User: Here are a nanobody and its target, a DUF262 domain-containing protein from Methanococcus maripaludis.

Target: MQDLKVEKIIPYNIYFSISECKQLIDESYLVIDRGLPREYYYDDIKASEIVESILLPRVLGEVIYLHEEDSVYYSSIDGKQRILSMIRFINNEFPLTELKKLKELNGKYFRDLDSQLQRKYEKWGIWAILLKKES

Starting nanobody: QVQLVESGGGLVQAGGSLRLSCTASGYDDGFDIMAWYRQAPGKERELVAAIHDDVPAVYADSVKGRFTISRDNTKNTVSLQMDSLKPEDTAVYYCNATRRTGGFGLGDQFWGQGTQVTVSS

How does it sit?

Reply: Nothing here has been made or assayed; all structures and binding effects are predictions. Numbering is sequential along each chain. The nanobody's CDR3 and framework lie along the target strand from Pro11 to Phe16, while CDR1 and CDR2 cover target Trp127. Binder Arg100 forms a salt bridge with Glu20 on a target helix. Edits always refer to the binder, and each mutant is compared with the template, the best design so far.

User: Ile33 packs against target Asn13, Ile14 and Trp127, and Leu106 against target Tyr12, Ile14 and Leu130. How does I33Y/L106I affect the thermodynamic favourability of binding?

Reply: It is predicted to drop sharply. Tyr33 hydrogen-bonds to the target's Asn13 backbone, but Ile106 misses target Leu130, and binder Gln109 and Trp111 leave target Pro11. The larger ring may shift the binder along the strand.

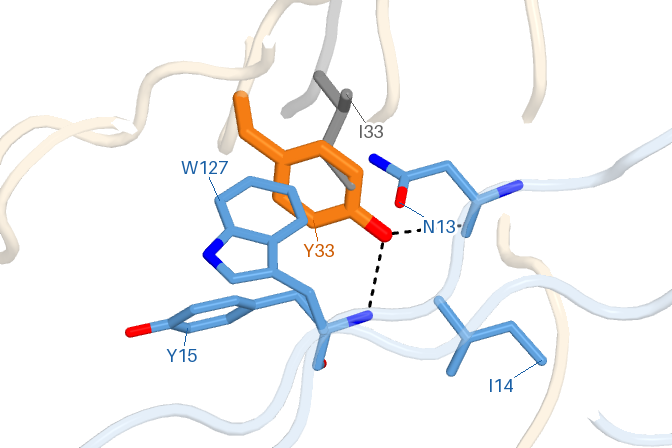
I33Y beside target Asn13, Ile14, Tyr15 and Trp127, with the old side chain gray, the new orange and target residues blue. In every panel, a dashed line is a polar contact in that particular model; the text follows the consensus of the predictions, so the two can differ.

User: Gly105 grazes target Asn13 and Ile14, while Gln109 hydrogen-bonds to the target's Pro11 backbone and touches its Tyr12. Does G105L/Q109N make the binder less sticky?

Reply: No, it is predicted to be stickier, and becomes the template. Asn109 keeps both contacts, and Leu105 meets target Ile14, Phe16 and Tyr73. Covering that hydrophobic patch probably helps, though the edits aren't separated.

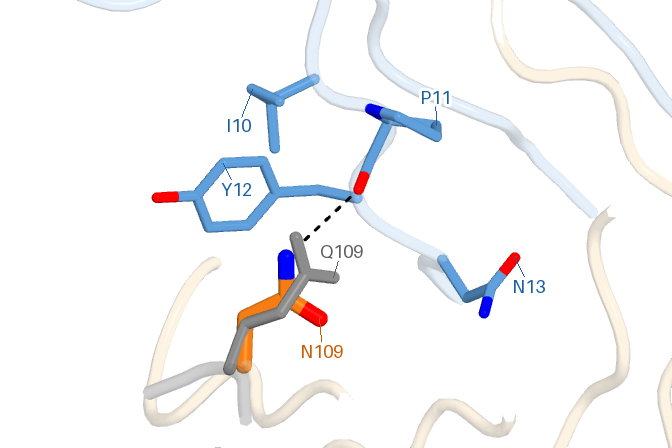
Q109N beside target Ile10, Pro11, Tyr12 and Asn13.

User: Leu106 now touches target Tyr12, Ile14, Tyr73 and Leu130, and Asn109 bonds to the target's Pro11 backbone. Is L106F/N109K an upgrade?

Reply: No, a large predicted downgrade. No reliable binding arrangement emerges, so contacts cannot explain it.

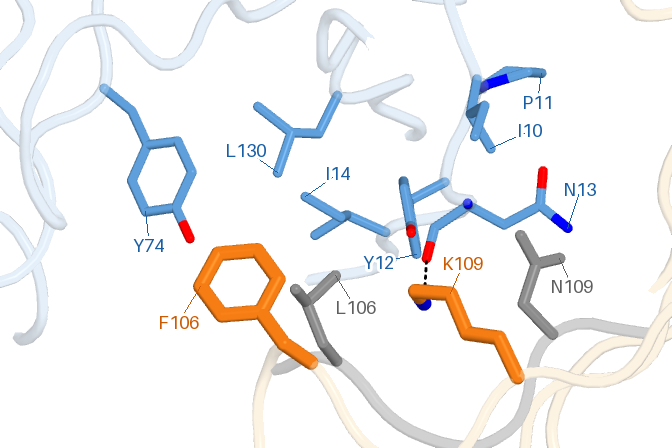
L106F/N109K near target Ile10 to Ile14, Tyr74 and Leu130.

User: Ile33 rests on target Asn13 to Tyr15 and Trp127, and Leu105 on target Ile14, Phe16 and Tyr73. Does I33F/L105G hold on more tightly?

Reply: Seemingly not; its modelled grip loosens greatly. Phe33 keeps the same partners, but Gly105 only brushes target Ile14. Binder Phe104 moves onto the patch, apparently without making up for the leucine, though Phe33 may also cost something.

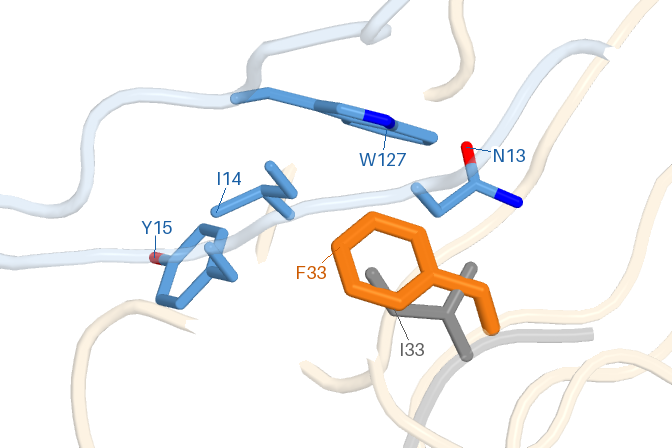
I33F beside target Asn13, Ile14, Tyr15 and Trp127.

User: Asn96 hydrogen-bonds to target Asn13, and Leu105 covers the hydrophobic patch. What's the verdict on N96G/L105M?

Reply: Unfavourable, with much weaker predicted binding and an uncertain placement. Glycine cannot make that side-chain bond and methionine is more flexible than leucine, so either could matter.

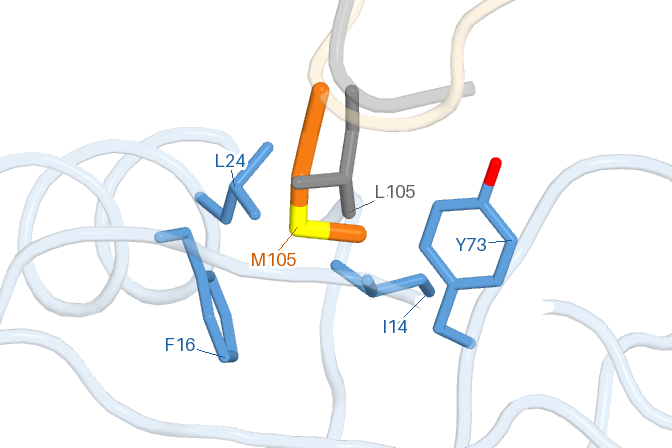
L105M near target Ile14, Phe16, Leu24 and Tyr73.

User: Pro56 lies against target Arg58, Val59 and Leu60, while Thr101 has no lasting contact. Does P56N/T101R bring stronger binding than the template's?

Reply: Yes, stronger binding is predicted, and both edits carry forward. Asn56 packs against target Tyr15 and hydrogen-bonds to it, as binder Val55 leaves that ring. Arg101 finds no steady partner, so the new bond is the likelier explanation.

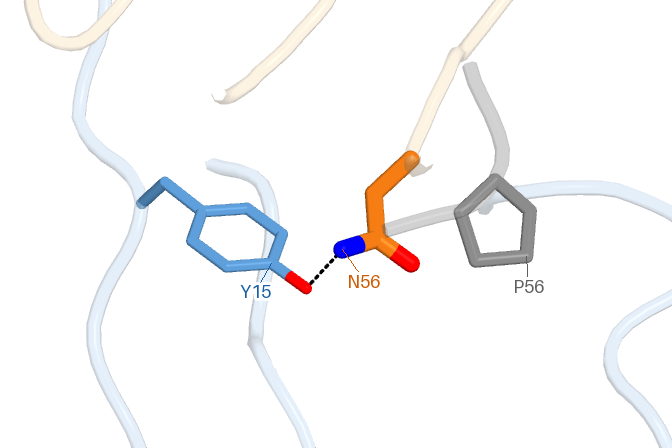
P56N beside target Tyr15, with the old binder laid onto the new pose.

User: Ala50 touches target Trp127, and Leu106 target Tyr12, Tyr73 and Leu130. What does A50I/L106Q do to the favourability of binding?

Reply: It falls steeply in the prediction. Polar Gln106 keeps no steady hold on that largely hydrophobic surface. Ile50 adds target Asn13, but binder Ile33 loses target Trp127, which suggests crowding.

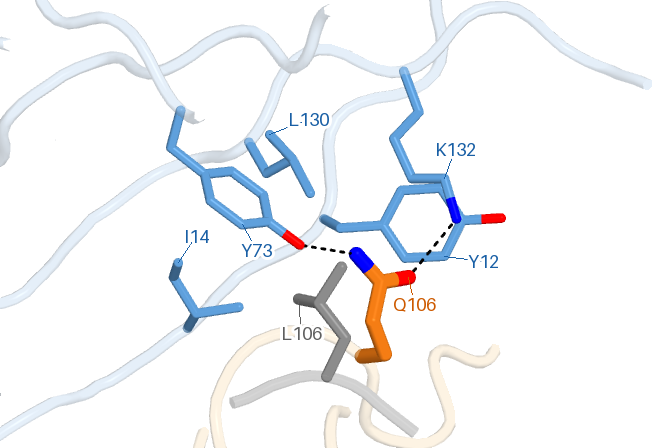
L106Q near target Tyr12, Ile14, Tyr73, Leu130 and Lys132.

User: In this template, Leu105 contacts target Ile14, Phe16 and Leu24, and the Gly107 backbone hydrogen-bonds to target Tyr12. Is L105N/G107Q less sticky?

Reply: Yes, far less sticky, as modelled. The binder shifts, Asn105 only skims target Tyr73, and Gln107 meets target Ile14 and the Tyr15 backbone instead. An amide probably covers the hydrophobic patch poorly, and replacing glycine may reshape the loop.

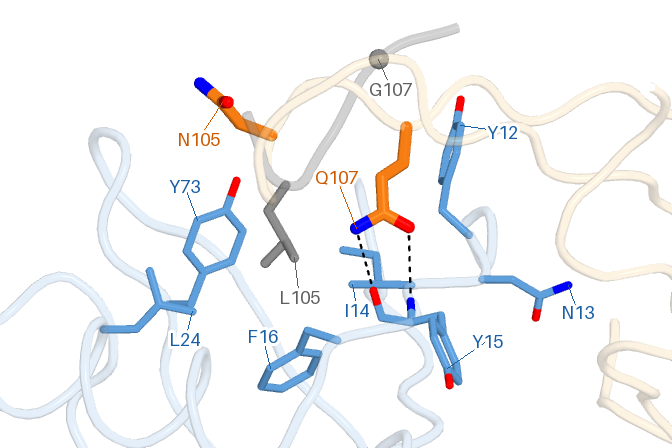
L105N/G107Q near target Tyr12 to Phe16, Leu24 and Tyr73.

User: Val58 sits against target Gly61, Val63 and Trp127, and Leu106 against target Tyr12, Tyr73 and Leu130. Is V58L/L106I an upgrade?

Reply: No, more of a predicted sidegrade, so the template stays. Leu58 keeps the same partners, and Ile106 trades target Tyr73 for Ile14. Both sites seem to accept similar aliphatic side chains, which points toward Tyr33 as the problem in I33Y/L106I.

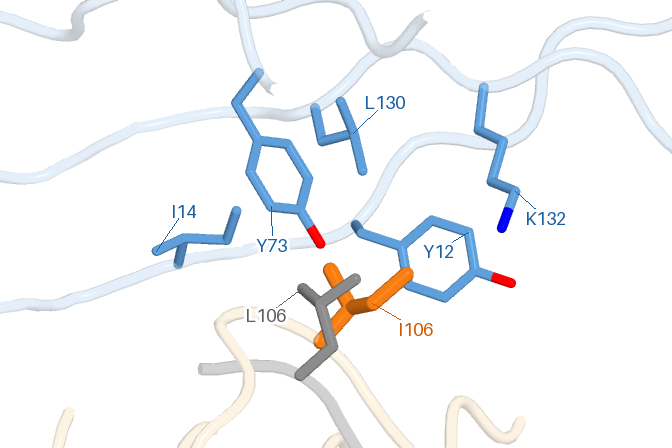
L106I near target Tyr12, Ile14, Tyr73, Leu130 and Lys132.

User: His52 contacts target Tyr15 and Trp127, and Asn109 target Pro11 and Tyr12. Does H52W/N109Y grip more tightly?

Reply: Seemingly not; the computed grip is much looser. Trp52 keeps its partners, and Tyr109 hydrogen-bonds to the target backbone from Pro11 to Asn13. However, binder Asn56, Val58 and Thr98 lose their packing on target Tyr15, Gly61 and Tyr12, respectively. The large rings may push their neighbours away.

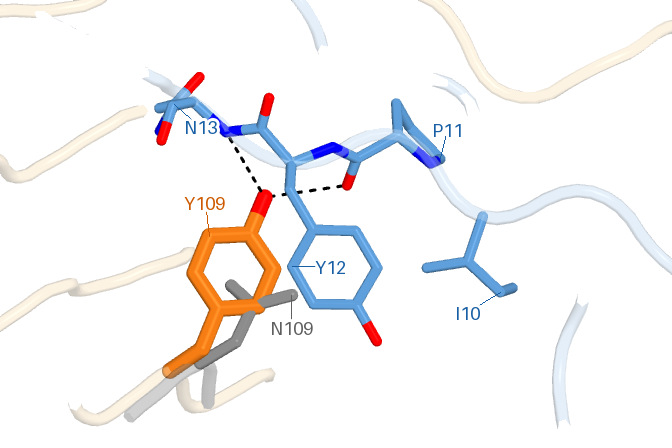
N109Y beside target Ile10, Pro11, Tyr12 and Asn13.

User: Ala50 rests on target Trp127, and Asn96 bonds to target Asn13. What's the verdict on A50N/N96S?

Reply: Unfavourable, with weaker predicted binding. Both new residues keep those contacts, but binder Thr98 and Gly107 let go of target Tyr12, and binder Leu106 leaves target Tyr73. The shorter serine may resettle CDR3, or the amide may suit the tryptophan poorly.

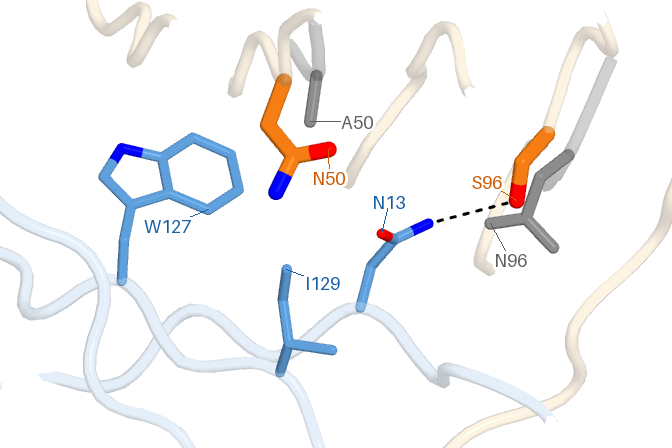
A50N/N96S near target Asn13, Trp127 and Ile129.

User: Thr98 touches target Tyr12, and Arg100 pairs with target Glu20. Does T98Q/R100N bring stronger binding?

Reply: No, predicted binding roughly matches the template, which stays. The salt bridge goes, but both new amides hydrogen-bond to target Asn13, perhaps compensating.

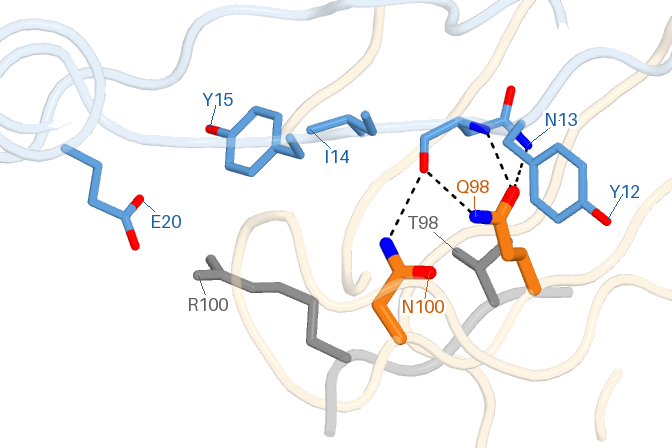
T98Q/R100N near target Tyr12 to Tyr15 and Glu20.

User: Ile33 and His52 both touch target Tyr15 and Trp127, with Ile33 also reaching target Asn13 and Ile14. How does I33L/H52Y affect the favourability of binding?

Reply: It is expected to go down a lot. There is no dependable model of the complex, leaving the cause open; reshaping two neighbours at once may spoil their fit.

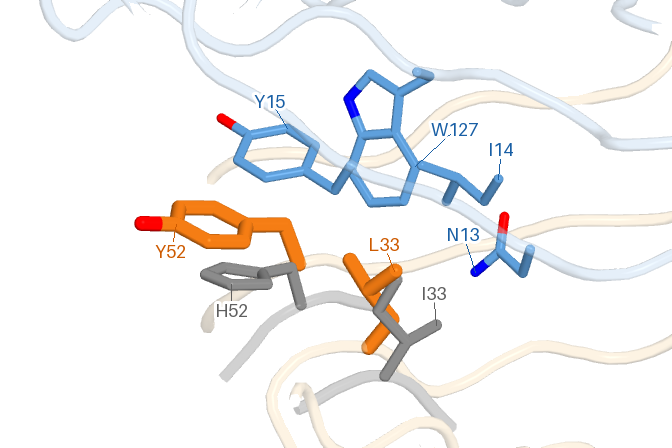
I33L/H52Y near target Asn13, Ile14, Tyr15 and Trp127.

User: Leu105 covers target Ile14, Phe16 and Leu24, and Asn109 bonds to the target's Pro11 backbone. Does L105K/N109V become less sticky?

Reply: Yes, less sticky in the prediction. Lys105 finds no stable contact, plausibly because burying its charge is costly, and binder Phe104 takes over the patch. Val109 still touches target Tyr12 but loses the hydrogen bond.

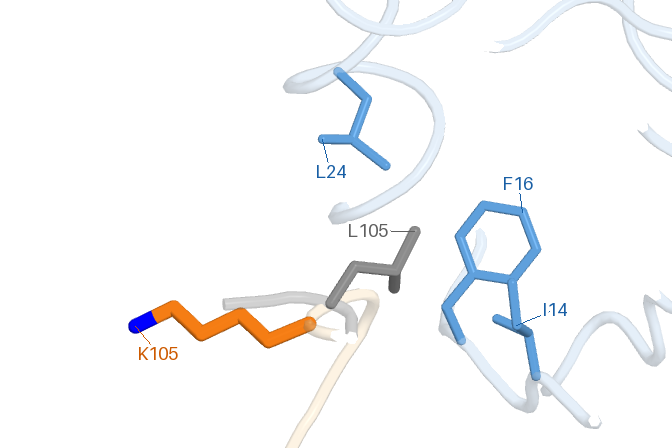
L105K near target Ile14, Phe16 and Leu24.

User: Ala50 packs against target Trp127, which Ile51 only grazes. Is A50Y/I51V an upgrade?

Reply: No, a major downgrade is predicted. Val51 remains marginal. Tyr50 adds target Asn13, Val63, Ile129 and the Ala128 backbone, but binder Ile33 loses target Tyr15 and Trp127, and binder Asn56 loses Tyr15 too. The ring probably wedges the surfaces apart.

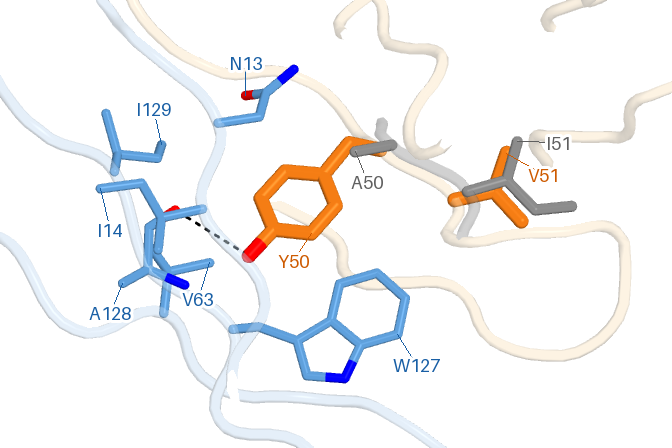
A50Y/I51V near target Asn13, Ile14, Val63 and Trp127 to Ile129.

User: Ala57 brushes target Trp127, and Phe104 has no steady contact in this template. Does A57T/F104P hold on more tightly?

Reply: Seemingly yes, by prediction, and it becomes the template. Thr57 stays peripheral, while Pro104 settles against target Phe16 and Leu24. Binder Leu106 gives up some packing but gains a backbone hydrogen bond to target Tyr12. Proline may steady the loop, although its effect isn't isolated.

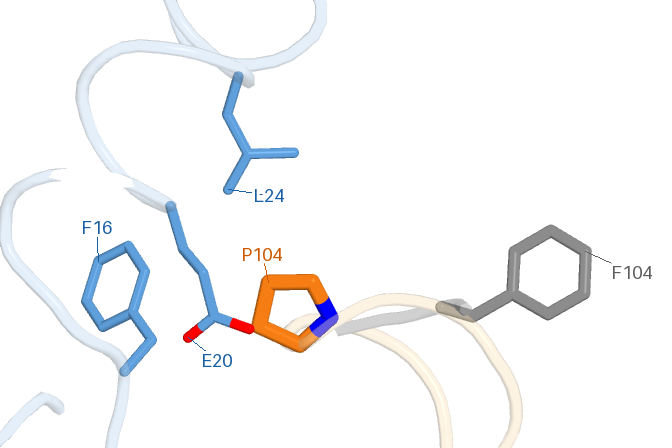
F104P near target Phe16, Glu20 and Leu24, with the old binder laid onto the new pose.

User: Which design is best overall?

Reply: The one carrying P56N/A57T/T101R/F104P/G105L/Q109N. It is predicted to bind far better than the starting design, with a confidently modelled interface.

Final nanobody: QVQLVESGGGLVQAGGSLRLSCTASGYDDGFDIMAWYRQAPGKERELVAAIHDDVNTVYADSVKGRFTISRDNTKNTVSLQMDSLKPEDTAVYYCNATRRRGGPLLGDNFWGQGTQVTVSS

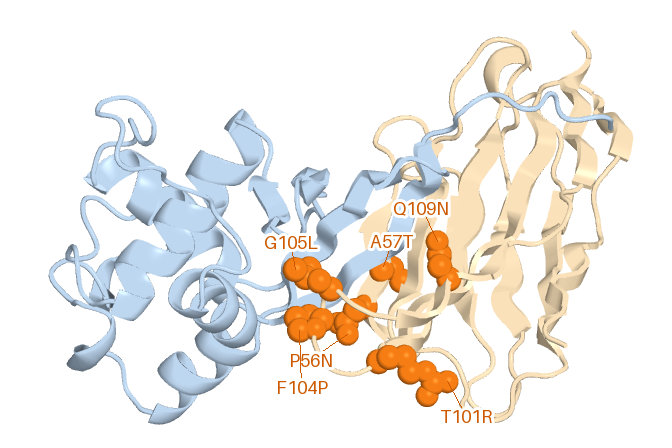
The final complex, with the target pale blue, the binder pale orange and side chains differing from the start as orange spheres.

User: What does this target want from a binder?

Reply: The edits come in pairs, so single-position preferences are inferences. Along the target's Ile10 to Asn13 stretch, the predictions favor hydrogen bonds from binder Tyr37, Asn96, Asn109 and the backbone at 106 and 107, with Trp111 packing alongside. They favor compact hydrophobic residues, binder Pro104 and Leu105, over target Ile14, Phe16, Leu24 and Tyr73, and leucine or isoleucine at 106. Around target Tyr15 and Trp127, they favor binder Ile33, Ala50, His52, a hydrogen-bonding Asn56, and valine or leucine at 58. Binder Arg100's salt bridge appears replaceable when other polar contacts form.

The predictions argue against larger side chains at binder positions 33, 50 and 52, polar or charged ones at 105 and 106, and glycine at 105. New contacts seem to bring little when they displace those of neighbouring residues.